The surface this nanobody covers is mostly helical, a hydrophobic patch bordered by acidic side chains and loops with accessible backbone. It belongs to a putative PIN family toxin from a toxin-antitoxin system of the DPANN group.

Target sequence: MRVILDTNVFISGIFWEGNYCSQIIDLWMKGKFELVVSKDTLDELVKTLKSFKIPLKIDLIEDWRKLLIENSICIETSHKLNVIKEDPDDDKFLETAIEGKAEIIVSQDNHLLRLKEFQGIKIITPKEFLDVVGDSI

Starting nanobody: QLQLVETGGGLVKPGGSLRLSCVVSGFSIYLYYMAWVRQAPGKELEWVSSIYAFFGRTYYEDSVKGRFTISTDNAKNTLYLQMSSLKPEDTAVYYCARKGIQTGGFDYWGQGTQVTVSS

Backbone model:
């Protein structure tokens, strides 16, 4: 199963314990699904990590990038979409999903979630994703 | 390209101490579940201790709890096992291992370092 995690799902999963996002990160690390990333989604993640005031040192942020590249399906996007008018930066997740043949985008962003489905790709919450993986095991 | 190299083993008397080191190249130990695993002569592999340094988590097998301390130095990309109050039953080859993401098991191992606790 090929899955995209939006930036906030990933961030919440690695910095916080006892939430749906942390359970998803644990499932990914156990090989229960394949994570799909692109340069654009990794760059957004790196930018978000750098915005933490008392934070991750630059070398740790690059170590996260390297870990994700080495343990994910990495694709390049070549087509720009213009689907999410309220937040055009979210189009990168749709672009990545199409190019990476992802089945699911896991998001907490209402703009993405409002689509429900895009070109056969399901857009669901972290809680809904845990129900899907629980049913598939 | 990935290498894990254990050092610091040796001969020590009961009650003594040793510090094992595992120098790692090719990945950041801070972001991976790292473990010490040992094998006594004629025995199966036995998990000893693990650390998930980014999440601030450490784990110990019951027989070493309170005697052994696992730690990391991120700047040196080095895993440590501080062993104290050593007993003859701690005699083994000690391996440094990484748990693979996506694999469900340990995917990279060092060559091991011998620890002998003997009078």
């Amino acid at each position: 199963m090929r899955v995209i995690l939006d930036t906030n799902v990933f961030i919440s999963g690695i910095f916080w314990e006892g939430n749906y996002c942390s359970q998803i990160i644990d499932l990914w690390m156990k090989g229960k699904f394949e994570l799909v990333v692109s340069k654009d989604t990794l760059d957004e993640l790196v930018k978000t990590l750098k915005s933490f005031k008392i934070p991750l040192k630059i070398d740790l942020i690059e170590d996260w990038r390297k870990l994700l590249i080495e343990n994910s399906i990495c694709i390049e996007t070549s087509h720009k979409l213009n689907v999410i008018k309220e937040d055009p930066d979210d189009d990168k997740f749709l672009e990545t999903a199409i190019e990476g043949k992802a089945e699911i985008i896991v998001s907490q962003d209402n703009h993405l979630l409002r689509l429900k489905e895009f070109q056969g790709i399901k857009i669901i919450t972290p809680k809904e994703f845990l129900d899907v993986v629980g049913d598939s095991i | 390209q990935l290498q894990l190299v254990e050092t610091g083993g040796g001969l020590v008397k009961p009650g003594g101490s040793l510090r094992l080191s595992c120098v790692v190249s090719g990945f950041s130990i801070y972001l991976y579940y790292m473990a010490w695993v040992r094998q006594a002569p004629g025995k199966e592999l036995e998990w000893v201790s693990s650390i998930y340094a980014f999440f601030g988590r450490t784990y110990y097998e019951d027989s070493v709890k309170g005697r052994f301390t696992i730690s990391t130095d991120n700047a040196k990309n080095t895993l440590y096992l501080q062993m104290s109050s050593l007993k003859p039953e701690d005699t083994a080859v000690y391996y440094c291992a990484r748990k693979g993401i996506q694999t469900g098991g340990f995917d990279y191992w060092g060559q091991g370092t011998q620890v002998t606790v003997s009078s």

All structures and outcomes here come from computed predictions, with no affinity measured. Numbering runs sequentially along each chain, without an antibody scheme. Each mutant is built on the best design so far, called the reference.

The first mutant pairs G26A with I101L. In CDR1, Gly26 hydrogen-bonds through its backbone to target Lys66, while Ile101 in CDR3 rests against target Trp28, Met29, Leu67 and Asn71. Predicted affinity is far lower than the reference's. No reliable complex emerges, so neither replacement can be singled out, and both are dropped.

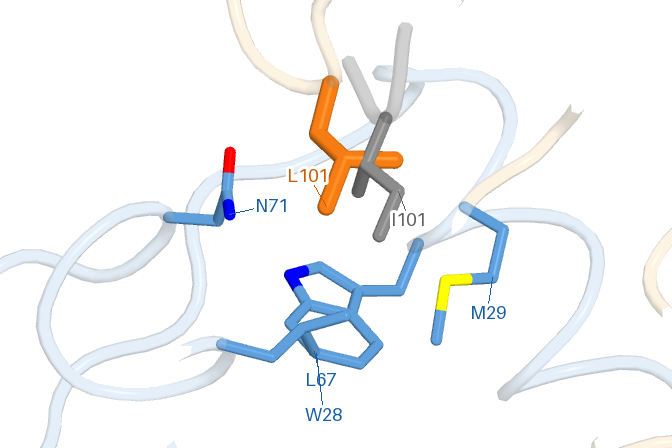
I101L beside target Trp28, Met29, Leu67 and Asn71, with the old side chain gray, the new one orange and target residues blue. These views use one predicted model apiece and draw its polar contacts as dashes; the text follows the consensus of the predictions, so the two can differ.

F55Y adds a hydroxyl to a CDR2 ring lying against target Ile14. This binder is predicted to bind about as strongly as the reference, which stays. Tyr55 keeps that contact, reaches target Glu17 and hydrogen-bonds to the Gly13 backbone, perhaps only repaying the cost of taking its hydroxyl out of water.

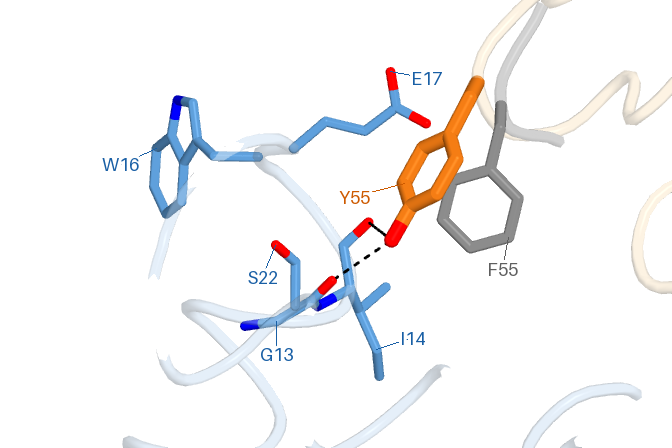
F55Y with target Gly13, Ile14 and Glu17.

S28P, Y30I and F54Y come together. Ser28 touches target Asp63, Tyr30 meets target Leu60, and Phe54 sits among target Ile14, Phe15 and Trp64. After these replacements, the binder is expected to bind tighter and becomes the reference. Pro28 and Ile30 keep the same partners, while Tyr54 trades target Phe15 for Leu60 and hydrogen-bonds to the Ile14 backbone. That bond or a stiffer CDR1 could help, but the credit cannot be divided.

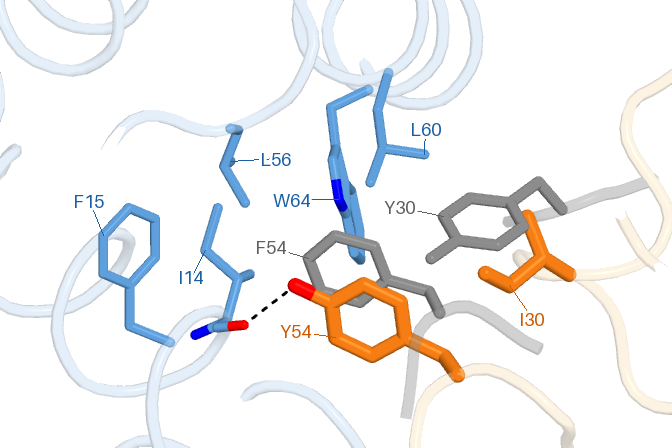
F54Y and Y30I with target Ile14, Phe15, Leu60 and Trp64.

Next come L31M, F55Y and I101L. Leu31 nestles among target Leu60, Asp63, Trp64 and Leu67, Phe55 now lies on target Trp16 and Glu17, and Ile101 meets target Met29, Leu67 and Asn71. This variant's computed affinity is far lower, with no dependable pose. Since F55Y alone is neutral in the starting design, suspicion falls on the reshaped aliphatic side chains.

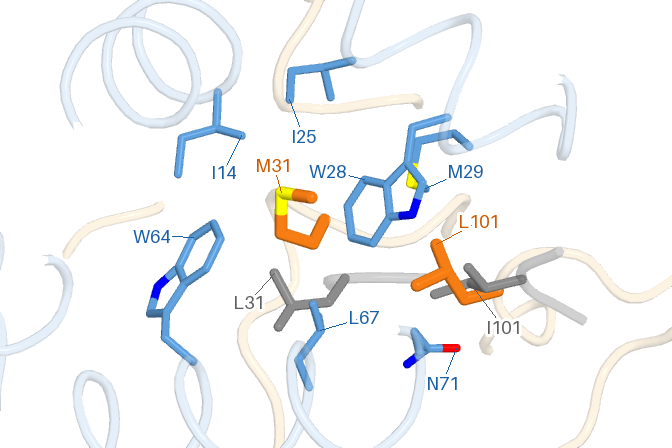
L31M and I101L with target Trp28, Met29, Trp64 and Leu67.

Y32F removes the hydroxyl from a CDR1 tyrosine that leans on target Leu67. The mutant is predicted to bind much more weakly than the reference and cannot be placed reliably. The hydroxyl bonds to target Asn71 in the starting design, suggesting a polar role, although the reference's own contacts do not explain the loss.

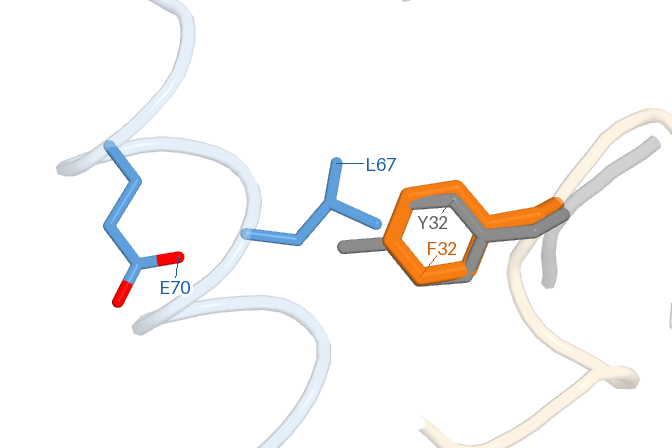
Y32F with target Leu67 and Glu70.

I101V and Q102Y alter neighbors in CDR3. Ile101 covers target Met29, Leu67 and Asn71, and Gln102 hydrogen-bonds to the target backbone at Trp28, Met29 and Phe33. With both replaced, modelled binding is much looser and the pose uncertain. Valine may fill too little space, or tyrosine may fail to reproduce the glutamine's bonds.

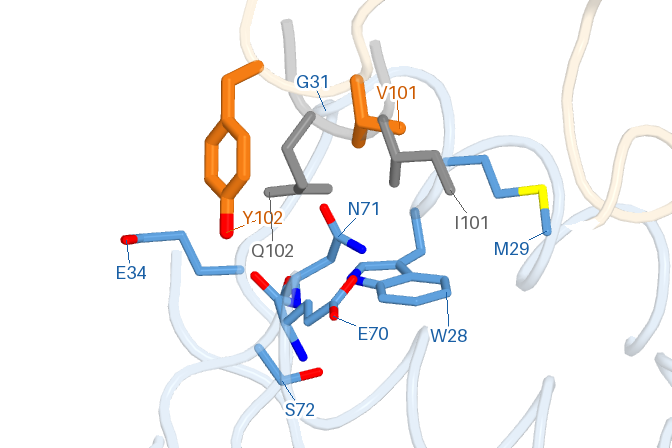
Q102Y and I101V laid onto the reference pose, near target Trp28, Met29, Glu34 and Asn71.

Y32M puts a flexible chain in place of the ring on target Leu67. Predicted affinity is far below the reference's, and no trustworthy complex results. Together with Y32F, this suggests that hydrophobicity alone cannot do the tyrosine's job.

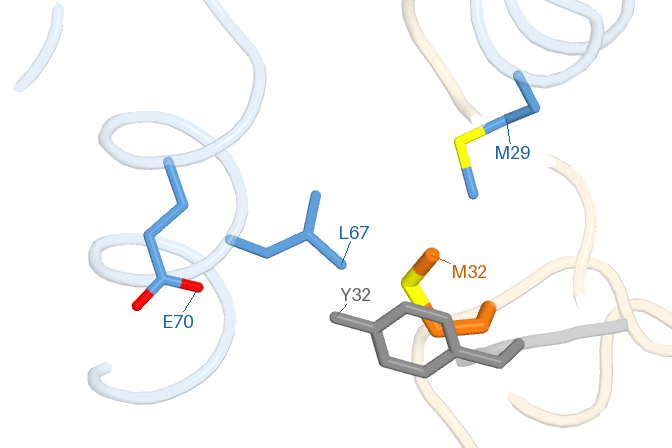
Y32M with target Met29, Leu67 and Glu70.

Another mutant combines G26N, Y32R and Y54M. Gly26 now only grazes target Lys66, Tyr32 contacts target Leu67, and Tyr54 engages target Ile14, Leu60 and Trp64. It is computed to bind much more weakly, with no settled pose. Losing Tyr32 could be enough, judging by the single replacements there.

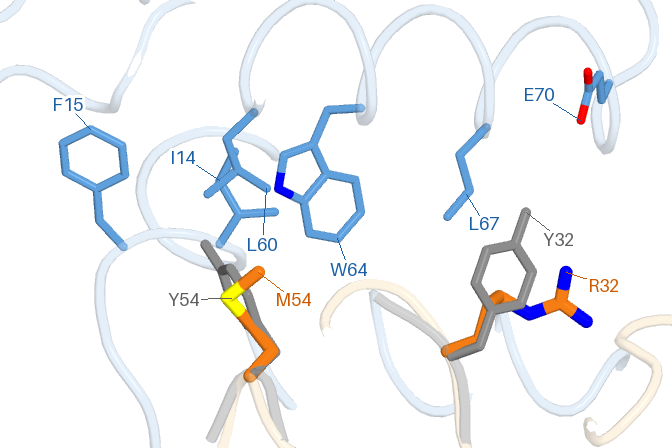
Y54M and Y32R laid onto the reference pose, near target Ile14, Leu60, Trp64 and Leu67.

F55N, R57K and Q102R span CDR2 and CDR3. Phe55 rests on target Trp16 and Glu17, Arg57 forms a salt bridge with that glutamate, and Gln102 holds the target backbone. After these replacements, the binder is expected to bind far more loosely. With no credible complex to inspect, the cause stays open.

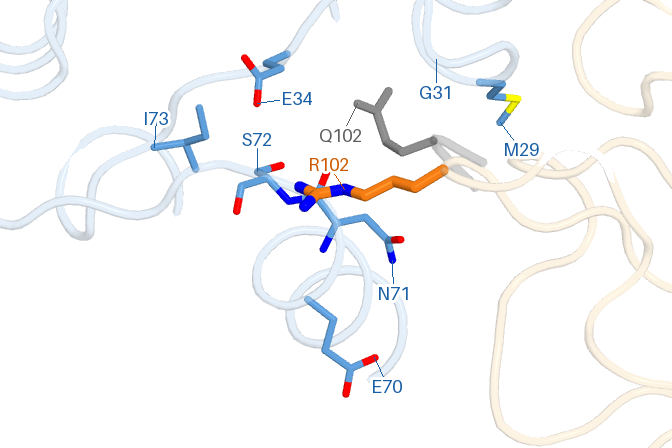
Q102R with target Met29, Gly31, Glu34 and Asn71.

T103V swaps a hydroxyl for a methyl on a CDR3 residue that just brushes target Lys30. The variant's predicted affinity is far lower, and its placement is unreliable. So slight a contact does not explain this, though the threonine might support the loop's shape.

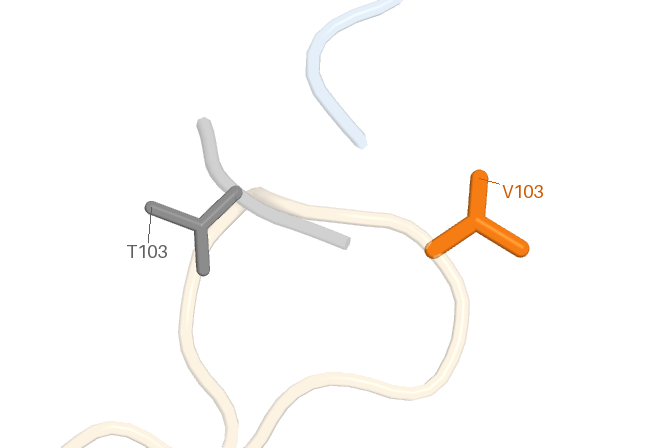
T103V laid onto the reference pose, with no target residue close enough to draw.

Now take F55Y, G100D and I101Y. Phe55 contacts target Trp16 and Glu17, Gly100 skims target Met29, and Ile101 sits on target Met29, Leu67 and Asn71. This binder is predicted to bind about as strongly as the reference, which is retained. Tyr55 bonds to the target's Gly13 backbone, and Tyr101 keeps the old packing while adding target Trp28 and a backbone bond to Gly31. However, binder Gln102 loses its backbone bonds, so gains and losses may cancel.

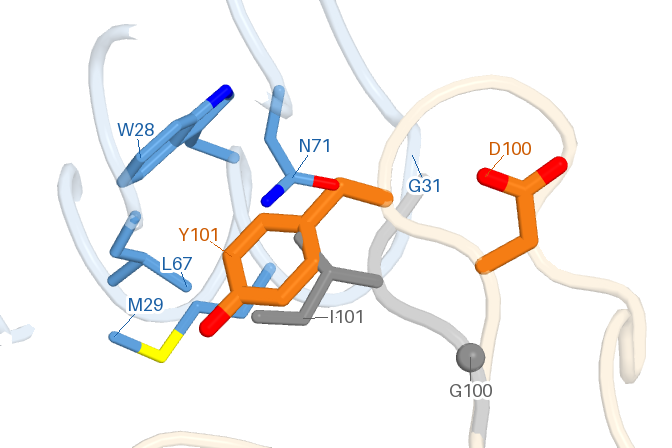
I101Y and G100D with target Trp28, Met29, Gly31, Leu67 and Asn71.

F55R exchanges the ring on target Trp16 and Glu17 for a long, positive side chain. After this replacement, the binder is expected to bind tighter and becomes the reference. Arg55 lies along target Glu17 and hydrogen-bonds to the backbone of Gly13, Ile14 and Trp16. Its guanidinium group probably suits this cluster of carbonyls better than phenylalanine, which has no side-chain donor, or tyrosine with its lone hydroxyl.

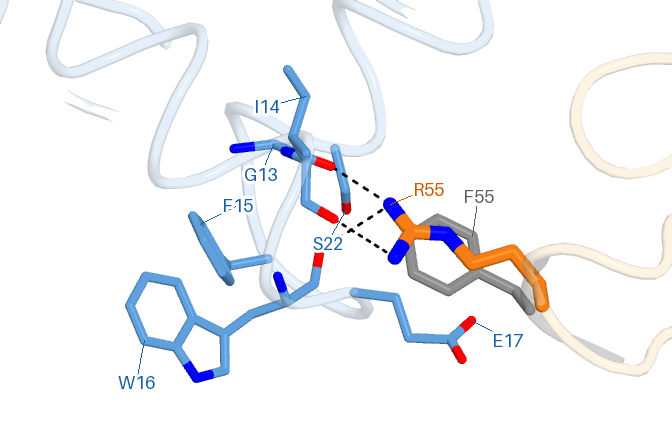
F55R with target Gly13, Ile14, Trp16 and Glu17.

R55F, I101S and Q102Y follow. Arg55 and Gln102 each bond to target backbone, and Ile101 covers target Trp28, Met29, Leu67 and Asn71. Computed affinity is far lower than the reference's, without a reliable pose. Reversing F55R presumably costs something, and the CDR3 replacements may sacrifice packing and hydrogen bonds too.

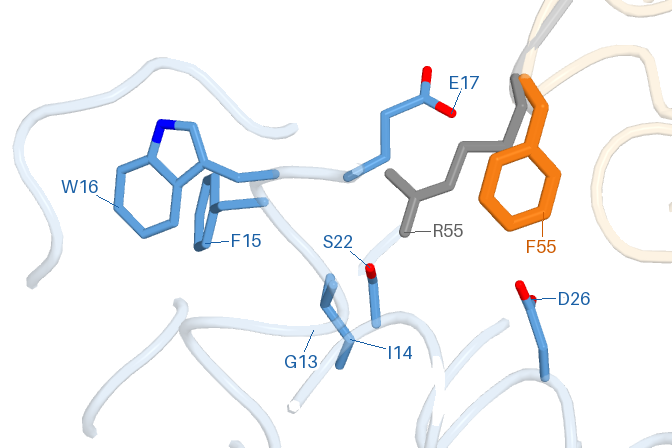
R55F laid onto the reference pose, near target Gly13, Trp16, Glu17 and Asp26.

L31F is paired with Y52N. Leu31 fits against target Leu60, Asp63, Trp64 and Leu67, whereas Tyr52 in CDR2 lightly touches target Met29 and Trp64. This binder is predicted to bind much more weakly, and its position is unresolved. Phenylalanine may crowd the target helix, or asparagine may leave a gap.

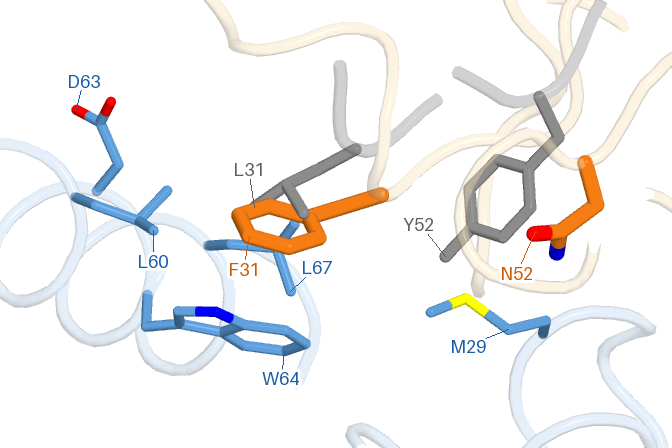
L31F and Y52N with target Met29, Leu60, Asp63, Trp64 and Leu67.

I29L, L31I and Q102R change Ile29, which has no steady target contact, Leu31 on that same helix, and the backbone-binding Gln102. Afterward, modelled binding is far looser. Leu29 still makes no lasting contact and Ile31 loses target Leu60, while Arg102 keeps the backbone bonds and adds a salt bridge to target Glu34. That points tentatively to the CDR1 replacements.

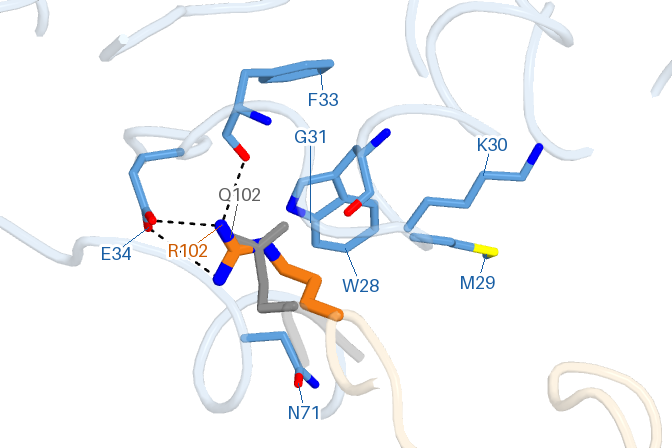
Q102R with target Trp28, Met29, Phe33 and Glu34.

Q102R alone replaces the glutamine bonded to the backbone of target Trp28, Met29 and Phe33. Predicted affinity is similar, so the reference stands. Here Arg102 gives up those bonds for a salt bridge to target Glu34 and contact with Asn71, apparently an even trade. This strengthens the case against I29L, L31I or both in the previous mutant.

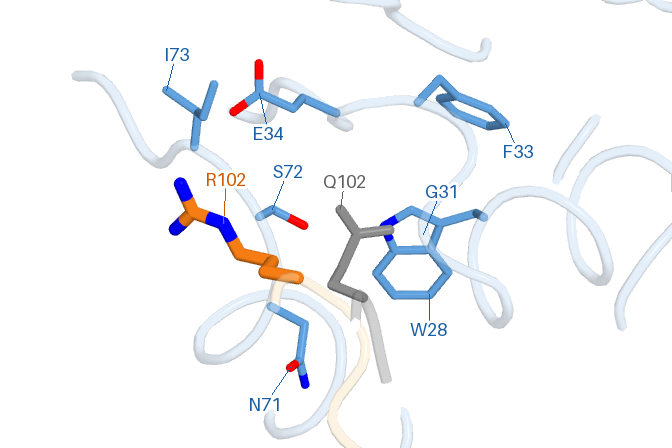
Q102R with target Trp28, Phe33, Glu34 and Asn71.

P28R comes with Y54F. Pro28 touches target Asp63, while Tyr54 rests on target Trp64 and bonds to the Ile14 backbone. This binder is predicted to bind more strongly and becomes the reference. Arg28 forms salt bridges with target Asp59 and Asp63 and lies against Leu60, and Phe54 settles among target Ile14, Phe15, Leu56 and Trp64. Charge pairing and a better hydrophobic fit are both plausible, but neither replacement is tested alone.

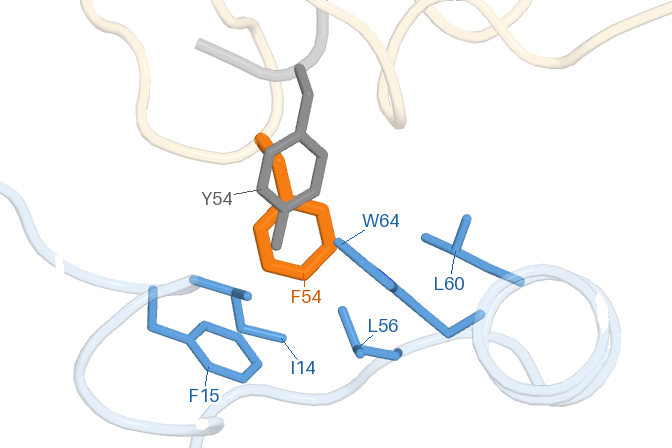
Y54F with target Ile14, Phe15, Leu56 and Trp64.

That mutant is the best overall. It differs from the start by S28R, Y30I and F55R, and its predicted binding is far better.

Final nanobody: QLQLVETGGGLVKPGGSLRLSCVVSGFRIILYYMAWVRQAPGKELEWVSSIYAFRGRTYYEDSVKGRFTISTDNAKNTLYLQMSSLKPEDTAVYYCARKGIQTGGFDYWGQGTQVTVSS

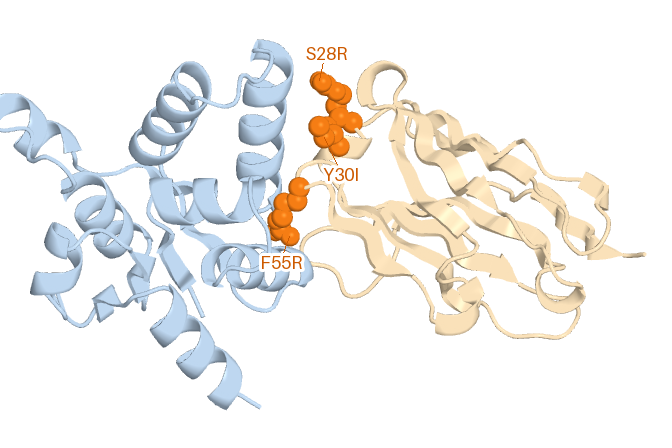
The whole final complex, with the target pale blue, the binder pale orange and side chains that differ from the start as orange spheres.

For this target, the predictions favor a hydrophobic center with hydrogen-bond donors and positive charge around it. In the center, binder Leu31 fits the target helix from Leu60 to Leu67, with binder Ile30 alongside. Phe54 supplies a ring for target Ile14, Phe15 and Trp64, and Ile101 supplies bulk over target Trp28 and Met29. Around it, Arg55 has the clearest individual support, bonding to target backbone near Gly13 and, in the final design, pairing with target Asp26. Arg28 meets target Asp59 and Asp63, Arg57 meets target Glu17, and position 102 accepts glutamine or arginine.

The predictions argue against replacing binder Tyr32 or putting valine at 103. Reshaping Leu31 or changing Ile101 to leucine, valine or serine also looks risky, although that evidence comes only from combined replacements, and tyrosine at 101 is tolerated in one combination.